Nanobody substitutions against a bacterial thioredoxin domain-containing protein

The target is a bacterial thioredoxin domain-containing protein: MLIQKNLKCLFILLGLLLTAGCAKKAPLAPGDLAPDFRLNTIDNKRFYLNEHAGKVVMLNFWAPWCSVCKTEMVHLEKIYTKYKNNGFVLAGINTEEQDVDGAKVIAQEYRLTYPVLTDSKTRTVKLYGVEVLPHTVLIDRKQKVRFIHSGFKESDIRIITEEIELLLKEEK

The starting nanobody, numbered sequentially along its chain: QVQLVESGGGLVQAEGSLRLSCLVSGDINGGFPMGWYRQAPGKQREFVARINFYGSITYADSVRGRFTISKDNSKKTLYLQMGSLQPEDTAVYYCRLKGSDTYWGQGTQVTVSS

Predicted structure:
Amino acid sequence: MLIQKNLKCLFILLGLLLTAGCAKKAPLAPGDLAPDFRLNTIDNKRFYLNEHAGKVVMLNFWAPWCSVCKTEMVHLEKIYTKYKNNGFVLAGINTEEQDVDGAKVIAQEYRLTYPVLTDSKTRTVKLYGVEVLPHTVLIDRKQKVRFIHSGFKESDIRIITEEIELLLKEEK
Amino acid sequence: QVQLVESGGGLVQAEGSLRLSCLVSGDINGGFPMGWYRQAPGKQREFVARINFYGSITYADSVRGRFTISKDNSKKTLYLQMGSLQPEDTAVYYCRLKGSDTYWGQGTQVTVSS
């Protein structure tokens, strides 16, 4: 039993070492260049991630049916209002392509002032490796992923706020 | 507090159909995989089907082609449509949500008579 486990680990380790330098399907990690994308806002304006280089960017993945996502939105609007004039961008990414109208209703109900985008064919969800909603990615001024938060707890707000302030203090 | 409540079990003839439902109550993160498991008398609980938030599905080989898992996110409900039922499908069926903690329903009995 131990010998079989060691043989499996040896094969896995050898295979990973031999192919890791050529393989590119590693999960998105802090320090990686943020994958670029282009999406439309629910008001039919374009949002291109790469046009926000030099700014700190928060991506928040959500869905109209996600009650915890909507609880989070109250806090996200406060964060956006606090930092938007200091080089901070927030994009709320609706993951339900077939329910843009639901996203519009919720954005109005929660009085969101940050851009709300809709993903296309789960492309951005897959590109960012999103497995749980809500999902938050903080991107620095050099377009590098710095912090990733999966799910939401109220205690996360203080942590995320500290992370935003850290990134805003960094040089352009 | 998260609760999972199954319904729709019962007695059905072989080759018959049943639809199980699992209602989720409480505040949860929305992206966790959900699924169905079953436990026949004297056997270990076994995997039946799983679905993630954007619709990626996995079936156990024993049910593929006969069972269909689906969800309605607006109703917070997971479904299992069971067709071509056989006596070997007799079990207590459990709904599962796998997050940071694991949540199980109370189970619903499915009995398939020959």

All structures and binding effects described here come from computed predictions, not from measurements.

Round 1 tries N29H+G31W+N52H, which is predicted to diminish binding. In the starting design, N29 and G31 of the nanobody's CDR1 loop graze target L133 and nearby residues, while N52 of CDR2 grazes target E131. The variant cannot be placed reliably on the target. Tryptophan may be too bulky for the glycine's place, but its effect cannot be separated from the histidines'. The starting design remains the parent, the best design so far and the base for the next round.

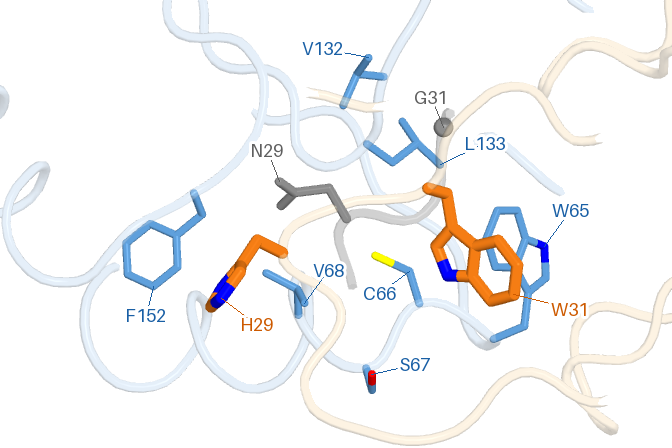
N29H and G31W laid onto the parent's pose near target W65, V68 and L133, with old side chains gray, new ones orange and target residues blue. Dashes in these pictures mark polar contacts in a single prediction; the text counts only contacts that most of the models share.

Round 2 makes P33S in CDR1 and is predicted to boost binding greatly. The proline has no consistent target contact and the serine only brushes target E131 and V132, but the nanobody settles into a different position. Binder N29 now hydrogen-bonds to target S67, binder R50 forms a salt bridge with target E131, and binder N52 rests against that same glutamate. Binder F32 gives up its packing against target V132. Proline restricts the backbone, so replacing it plausibly lets the loop fit better. This variant becomes the parent.

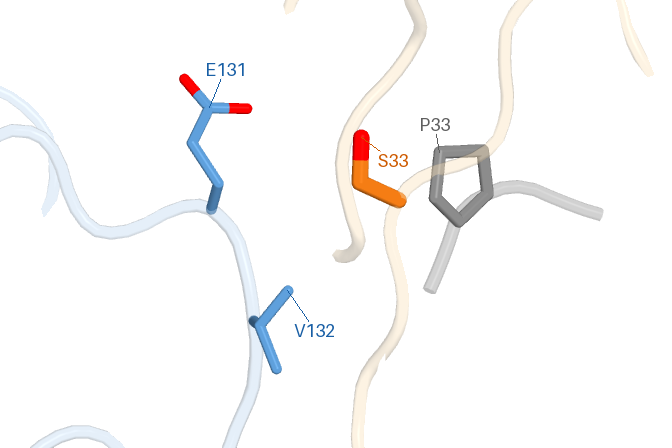
P33S beside target E131 and V132.

Round 3, G31L, is predicted to diminish binding sharply. In the parent, the backbone of G31 hydrogen-bonds to the backbone of target L133, in a loop. With leucine, no dependable binding arrangement emerges. Glycine has only a hydrogen for a side chain, and such a close approach probably leaves little room for more.

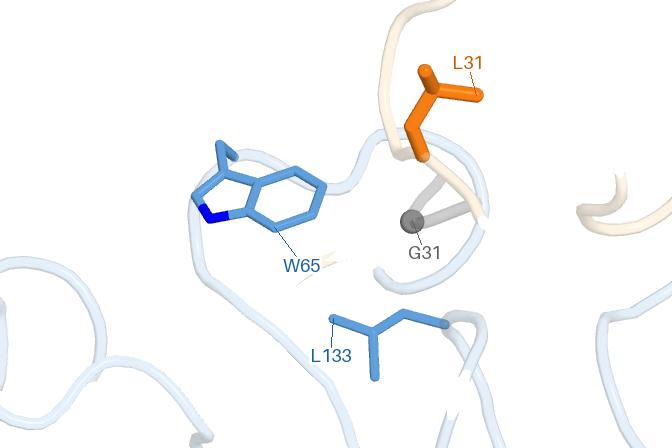
G31L with target W65 and L133.

Round 4 combines G30S+R50E+F53M, which is predicted to diminish binding severely. The variant has no convincing fit, so only the parent's contacts offer clues. Binder G30 skims the target around W65, R50 pairs with target E131, and F53 in CDR2 lies against target W65, T95 and the loop from V130 to L133. R50E would put acid against acid, and F53M removes a broad aromatic face. Any of the substitutions could contribute.

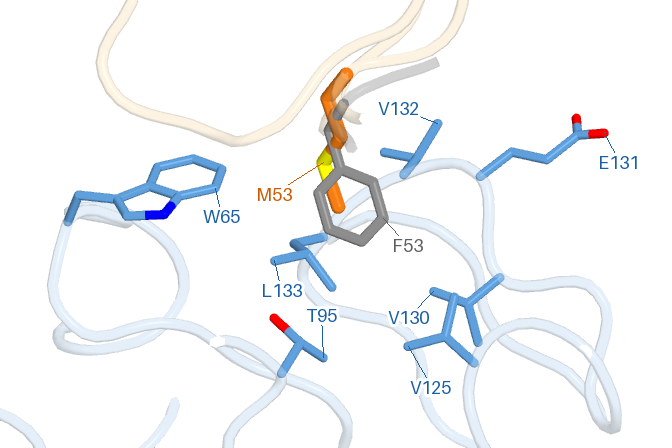
F53M among target W65, T95 and V130 to L133.

In round 5, G31Y is predicted to diminish binding by a wide margin. Where the parent has a backbone hydrogen bond to target L133, the variant has no well-defined position at all. Since an aromatic ring fares like the aliphatic leucine, the likely problem is added bulk or the loss of glycine's backbone freedom.

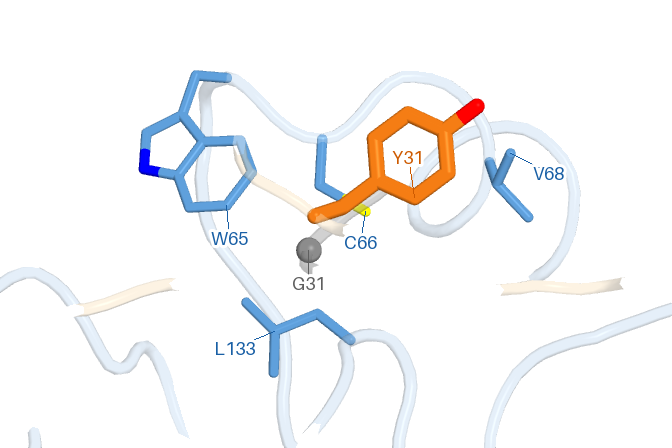
G31Y near target W65, C66, V68 and L133.

Round 6 introduces S33I+R50K+Y59D+S100P, and the set is predicted to diminish binding greatly. Binder I33 gains packing against target E131 and V132, and binder N29 trades its hydrogen bond to target S67 for backbone bonds with S67 and V68. However, binder K50 does not keep the salt bridge to target E131, and D59 loses the tyrosine's faint contact with target K24. In CDR3, S100 packs against target G151 and hydrogen-bonds to the backbone of F152, whereas proline, which cannot donate a hydrogen bond, only grazes that loop. The polar losses seem to outweigh the added packing.

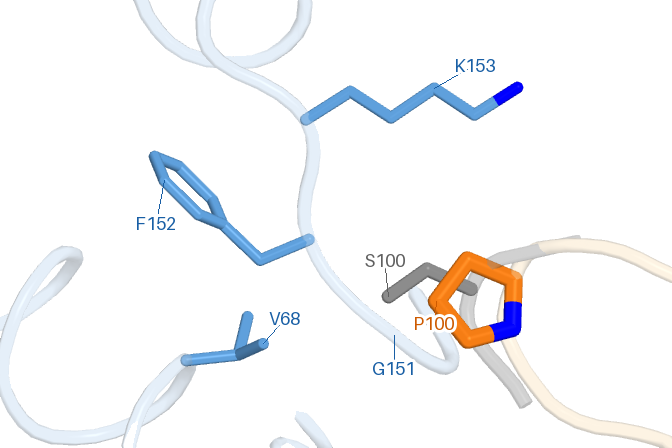
S100P beside target V68, G151, F152 and K153.

Round 7, F32V+R50F+G99D+S100A, is predicted to diminish binding steeply. The variant's placement is uncertain. Phenylalanine cannot replace the charge that binder R50 offers target E131, and alanine lacks the hydroxyl that S100 may use to reach the backbone of target F152. Binder F32 and G99 make only light contacts, the latter with target V132, S150 and G151, but their substitutions could matter too.

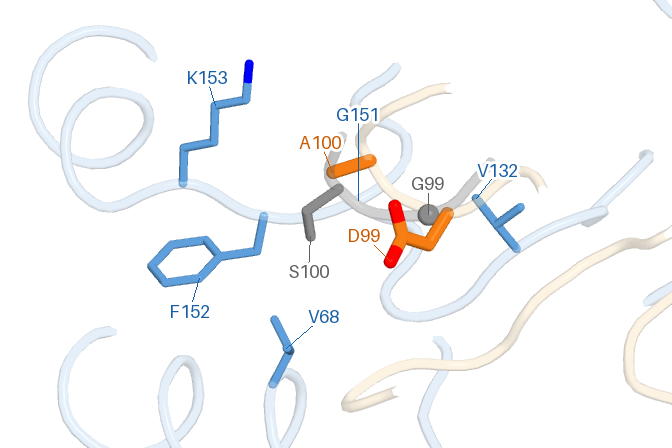
S100A and G99D near target V132, G151, F152 and K153.

Round 8 tries N29D+R50K+F53Y, which is predicted to boost binding. Binder D29 packs against target S67 and V68 and hydrogen-bonds to their backbone, extending the asparagine's bond to S67. These residues begin a helix, where exposed backbone NH groups often suit a carboxylate. Binder K50 keeps the salt bridge to target E131 this time. Binder Y53 retains most of the phenylalanine's packing, adding a hydrogen bond to target T95 and a backbone bond with E131. The credit belongs to the set, which is carried forward as the parent.

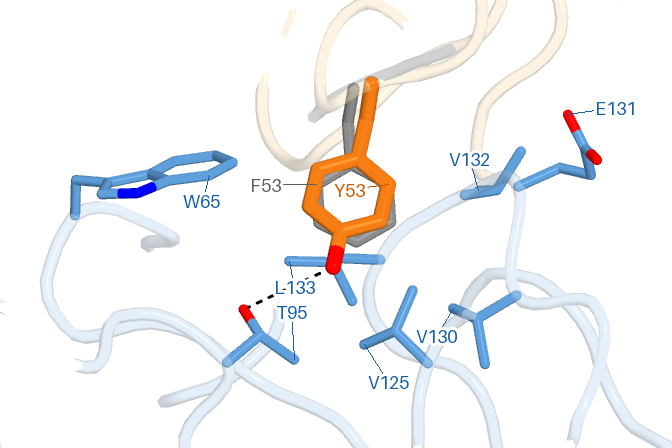
F53Y among target W65, T95 and V130 to L133.

In round 9, D29E+G31F+F32T+D101N is predicted to diminish binding severely. No reliable complex results. Phenylalanine replaces the glycine bonded to target L133, glutamate lengthens the acid fitted to target S67 and V68, and D101N removes a CDR3 charge that pairs with target K153. Binder F32 has only a glancing contact to lose. Given rounds 3 and 5, G31F may be enough to explain the result.

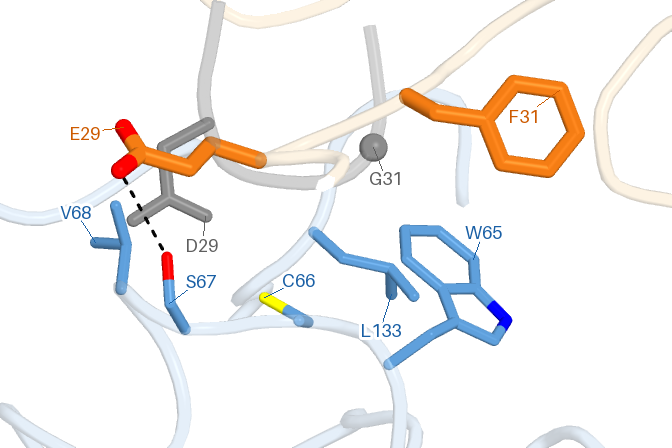
D29E and G31F near target W65 to V68 and L133.

Round 10 applies G31L to the current parent, and it is predicted to diminish binding sharply. The glycine's backbone bond with target L133 again gives way to an unresolved arrangement. The gains of round 8 apparently cannot compensate for a leucine here.

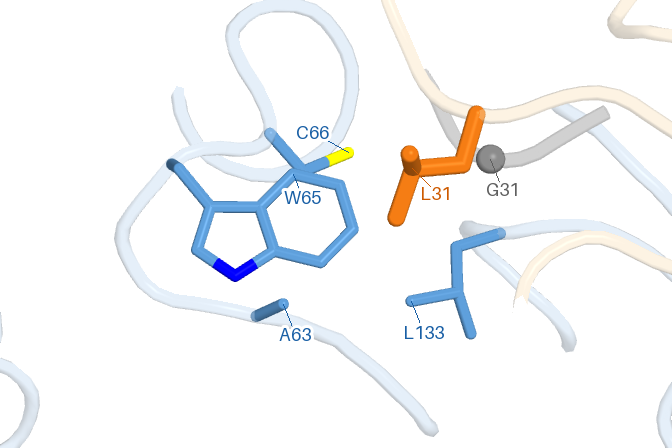
G31L with target A63, W65, C66 and L133.

Round 11 makes F32N, which is predicted to leave binding about the same. Both side chains merely brush target E131. A large ring can give way to a small amide right beside binder G31, probably because position 32 contributes little to this interface. The parent keeps F32.

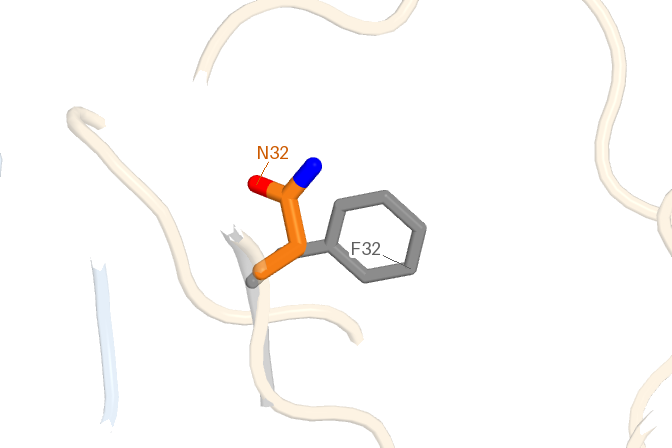
F32N, with no target residue close enough to be drawn.

Round 12, D29W+G31W+S33R, is predicted to diminish binding greatly. The variant finds no settled position. Large residues replace the aspartate at target S67 and V68, the glycine at target L133 and the serine near target E131 and V132. Crowding of CDR1 is a reasonable inference, though the individual effects are unknown.

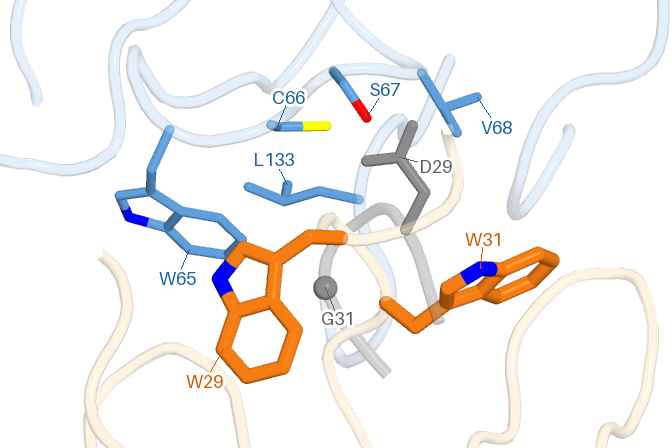
D29W and G31W near target W65 to V68 and L133.

Round 13 combines K50N+Y53N+Y54N+S100D and is predicted to diminish binding heavily. The new contacts cannot be established, but CDR2 loses the charge that pairs with target E131, the ring that covers target W65 and V130 to L133, and the ring resting on the target helix at V125 and K126. S100D also replaces a hydrogen-bond donor near target F152 with an acceptor. Too much of the interface is probably removed at once.

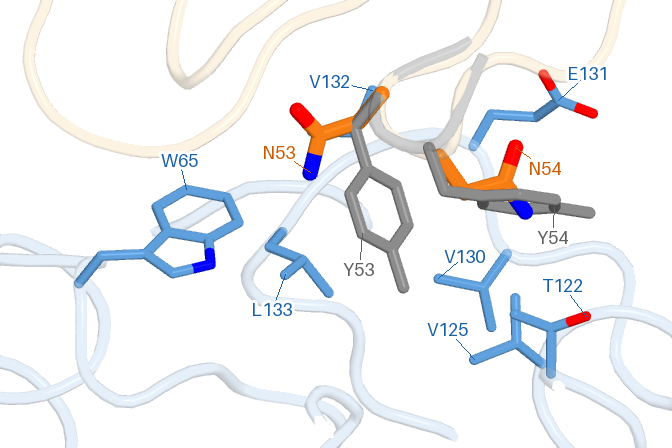
Y53N and Y54N laid onto the parent's pose near target W65, V125 and V130 to L133.

In round 14, D29N+G30S+S33I+Y53F is predicted to diminish binding. Binder S30 gains packing against target V68, I33 does so against target E131 and V132, and binder R64 no longer sits near the like charge of target K24. Against this, binder F53 loses the hydrogen bonds to target T95 and E131, while N29 bonds backbone to backbone with target S67 and V68 but packs only against S67. The new contacts apparently do not make up for reversing much of round 8.

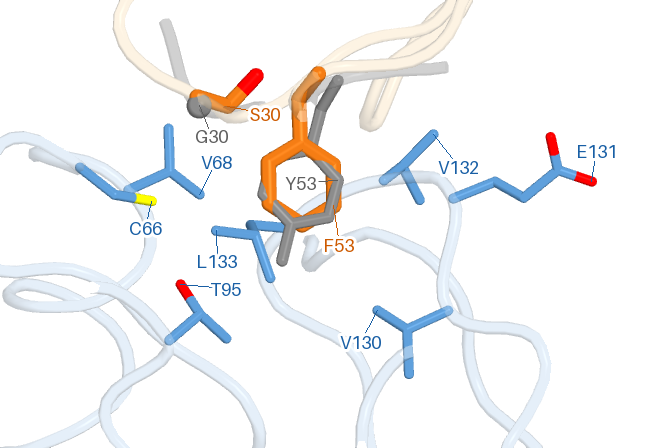
Y53F and G30S with target V68, T95 and V130 to L133.

Round 15 makes Y53M alone, which is predicted to diminish binding sharply. Methionine still lies against target W65 and E131 to L133, but loses the packing with V130, the hydrogen bond to T95 and the backbone bond with E131. Binder Y54 picks up a bond to target T95 while leaving K126. This single substitution suggests that a flexible hydrophobic chain is a poor replacement for a rigid ring with a polar tip.

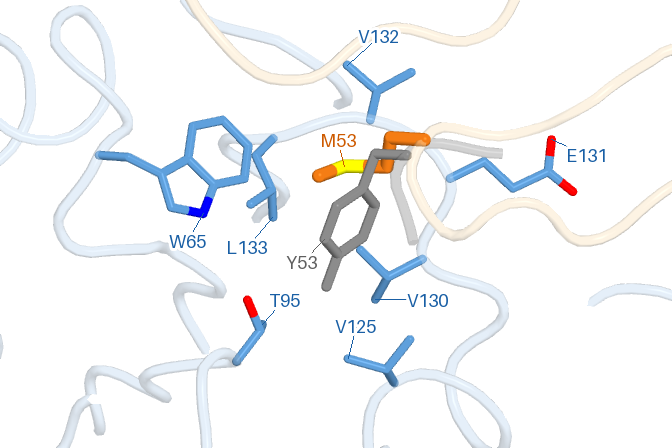
Y53M among target W65, T95 and V130 to L133.

Round 16 tries K50R+N52A+Y54Q+S100Q, a set predicted to boost binding. Binder R50 adds packing to the salt bridge with target E131, and A52 still rests against that glutamate. Binder Q54 keeps the contact with target V125 and exchanges packing against K126 for a hydrogen bond to the backbone of V130. Binder Q100 keeps the serine's contacts and also reaches target V68 and the backbone of L133. Nearby, binder K98 now packs against target V132 and bonds to the backbone of S150. Glutamine's length and amide plausibly suit these exposed loop backbones, though no substitution is isolated. This variant becomes the parent.

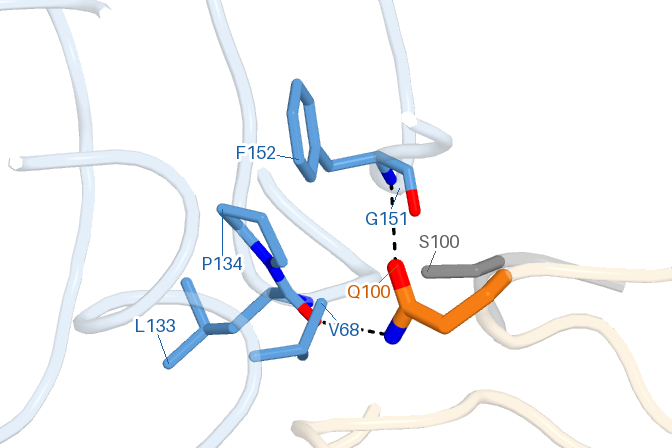
S100Q with target V68, L133, G151 and F152.

Round 17, R50K, is predicted to leave binding essentially unchanged. Lysine keeps both the packing and the salt bridge with target E131, so either positive residue appears to serve in this setting. The gain in round 16 therefore probably comes from its other substitutions. The parent keeps R50.

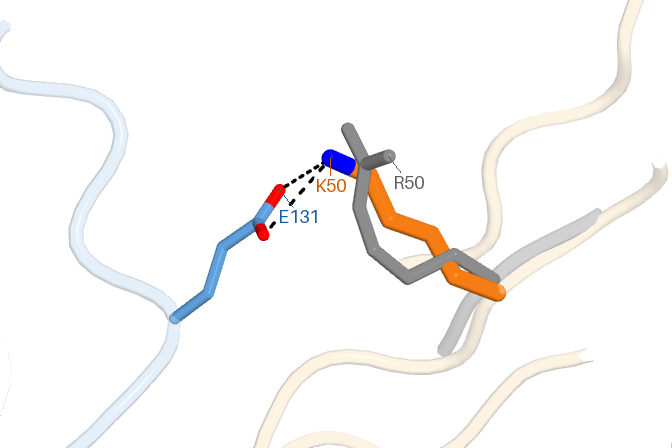
R50K beside target E131.

In round 18, G31A+F32Y+R50F+T58V is predicted to diminish binding greatly. The variant cannot be positioned with any certainty. Binder F32 and T58 only graze target E131, so the likelier causes are the lost charge at position 50 and the added methyl where G31 meets target L133. This round cannot show whether alanine alone would be tolerated.

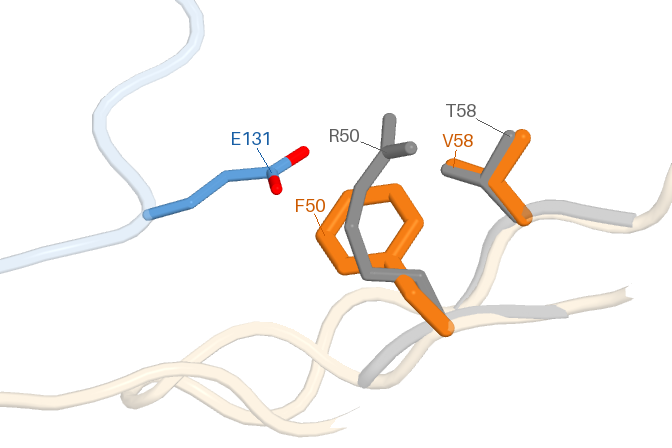
R50F and T58V laid onto the parent's pose beside target E131.

The best design overall comes from round 16. It carries N29D+P33S+N52A+F53Y+Y54Q+S100Q, which together are predicted to boost binding greatly over the start, and its interface is modelled with confidence.

Its sequence is: QVQLVESGGGLVQAEGSLRLSCLVSGDIDGGFSMGWYRQAPGKQREFVARIAYQGSITYADSVRGRFTISKDNSKKTLYLQMGSLQPEDTAVYYCRLKGQDTYWGQGTQVTVSS

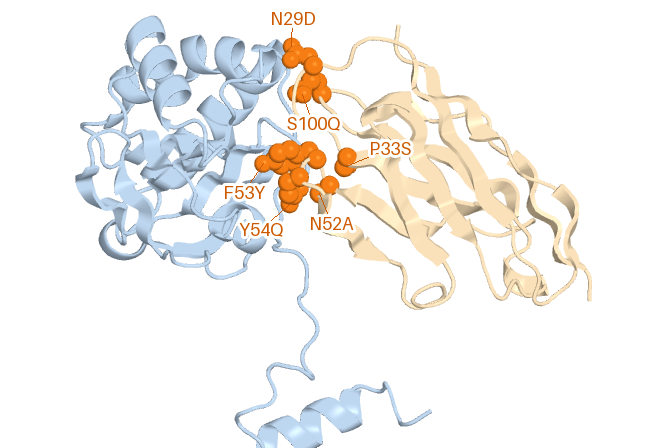
The final complex, with the target pale blue, the binder pale orange and side chains that differ from the start as orange spheres.

The predictions favor a binder that fits closely along the target loop from V130 to L133 and hydrogen-bonds to exposed target backbone. In CDR1, that means glycine at 31 against target L133, serine in place of proline at 33 and, on the evidence of combined substitutions, aspartate at 29 facing target S67 and V68. Position 32 accepts asparagine about as well as phenylalanine.

In CDR2, they favor tyrosine at 53, covering target W65 and the loop while bonding to T95, and arginine or lysine at 50 for target E131. Alanine at 52 and glutamines at 54 and at 100 in CDR3 are supported as a group. Binder K98 and D101 help hold the target loop from S150 to K153. Framework D61 pairs with target K24, although binder R64 leaves a like charge nearby.

The predictions argue most directly against bulk at binder position 31 and methionine at 53. Designs without a positive charge at 50 also fare badly every time, though always alongside other substitutions, and extra packing does not appear to repay the loss of well-placed hydrogen bonds and salt bridges.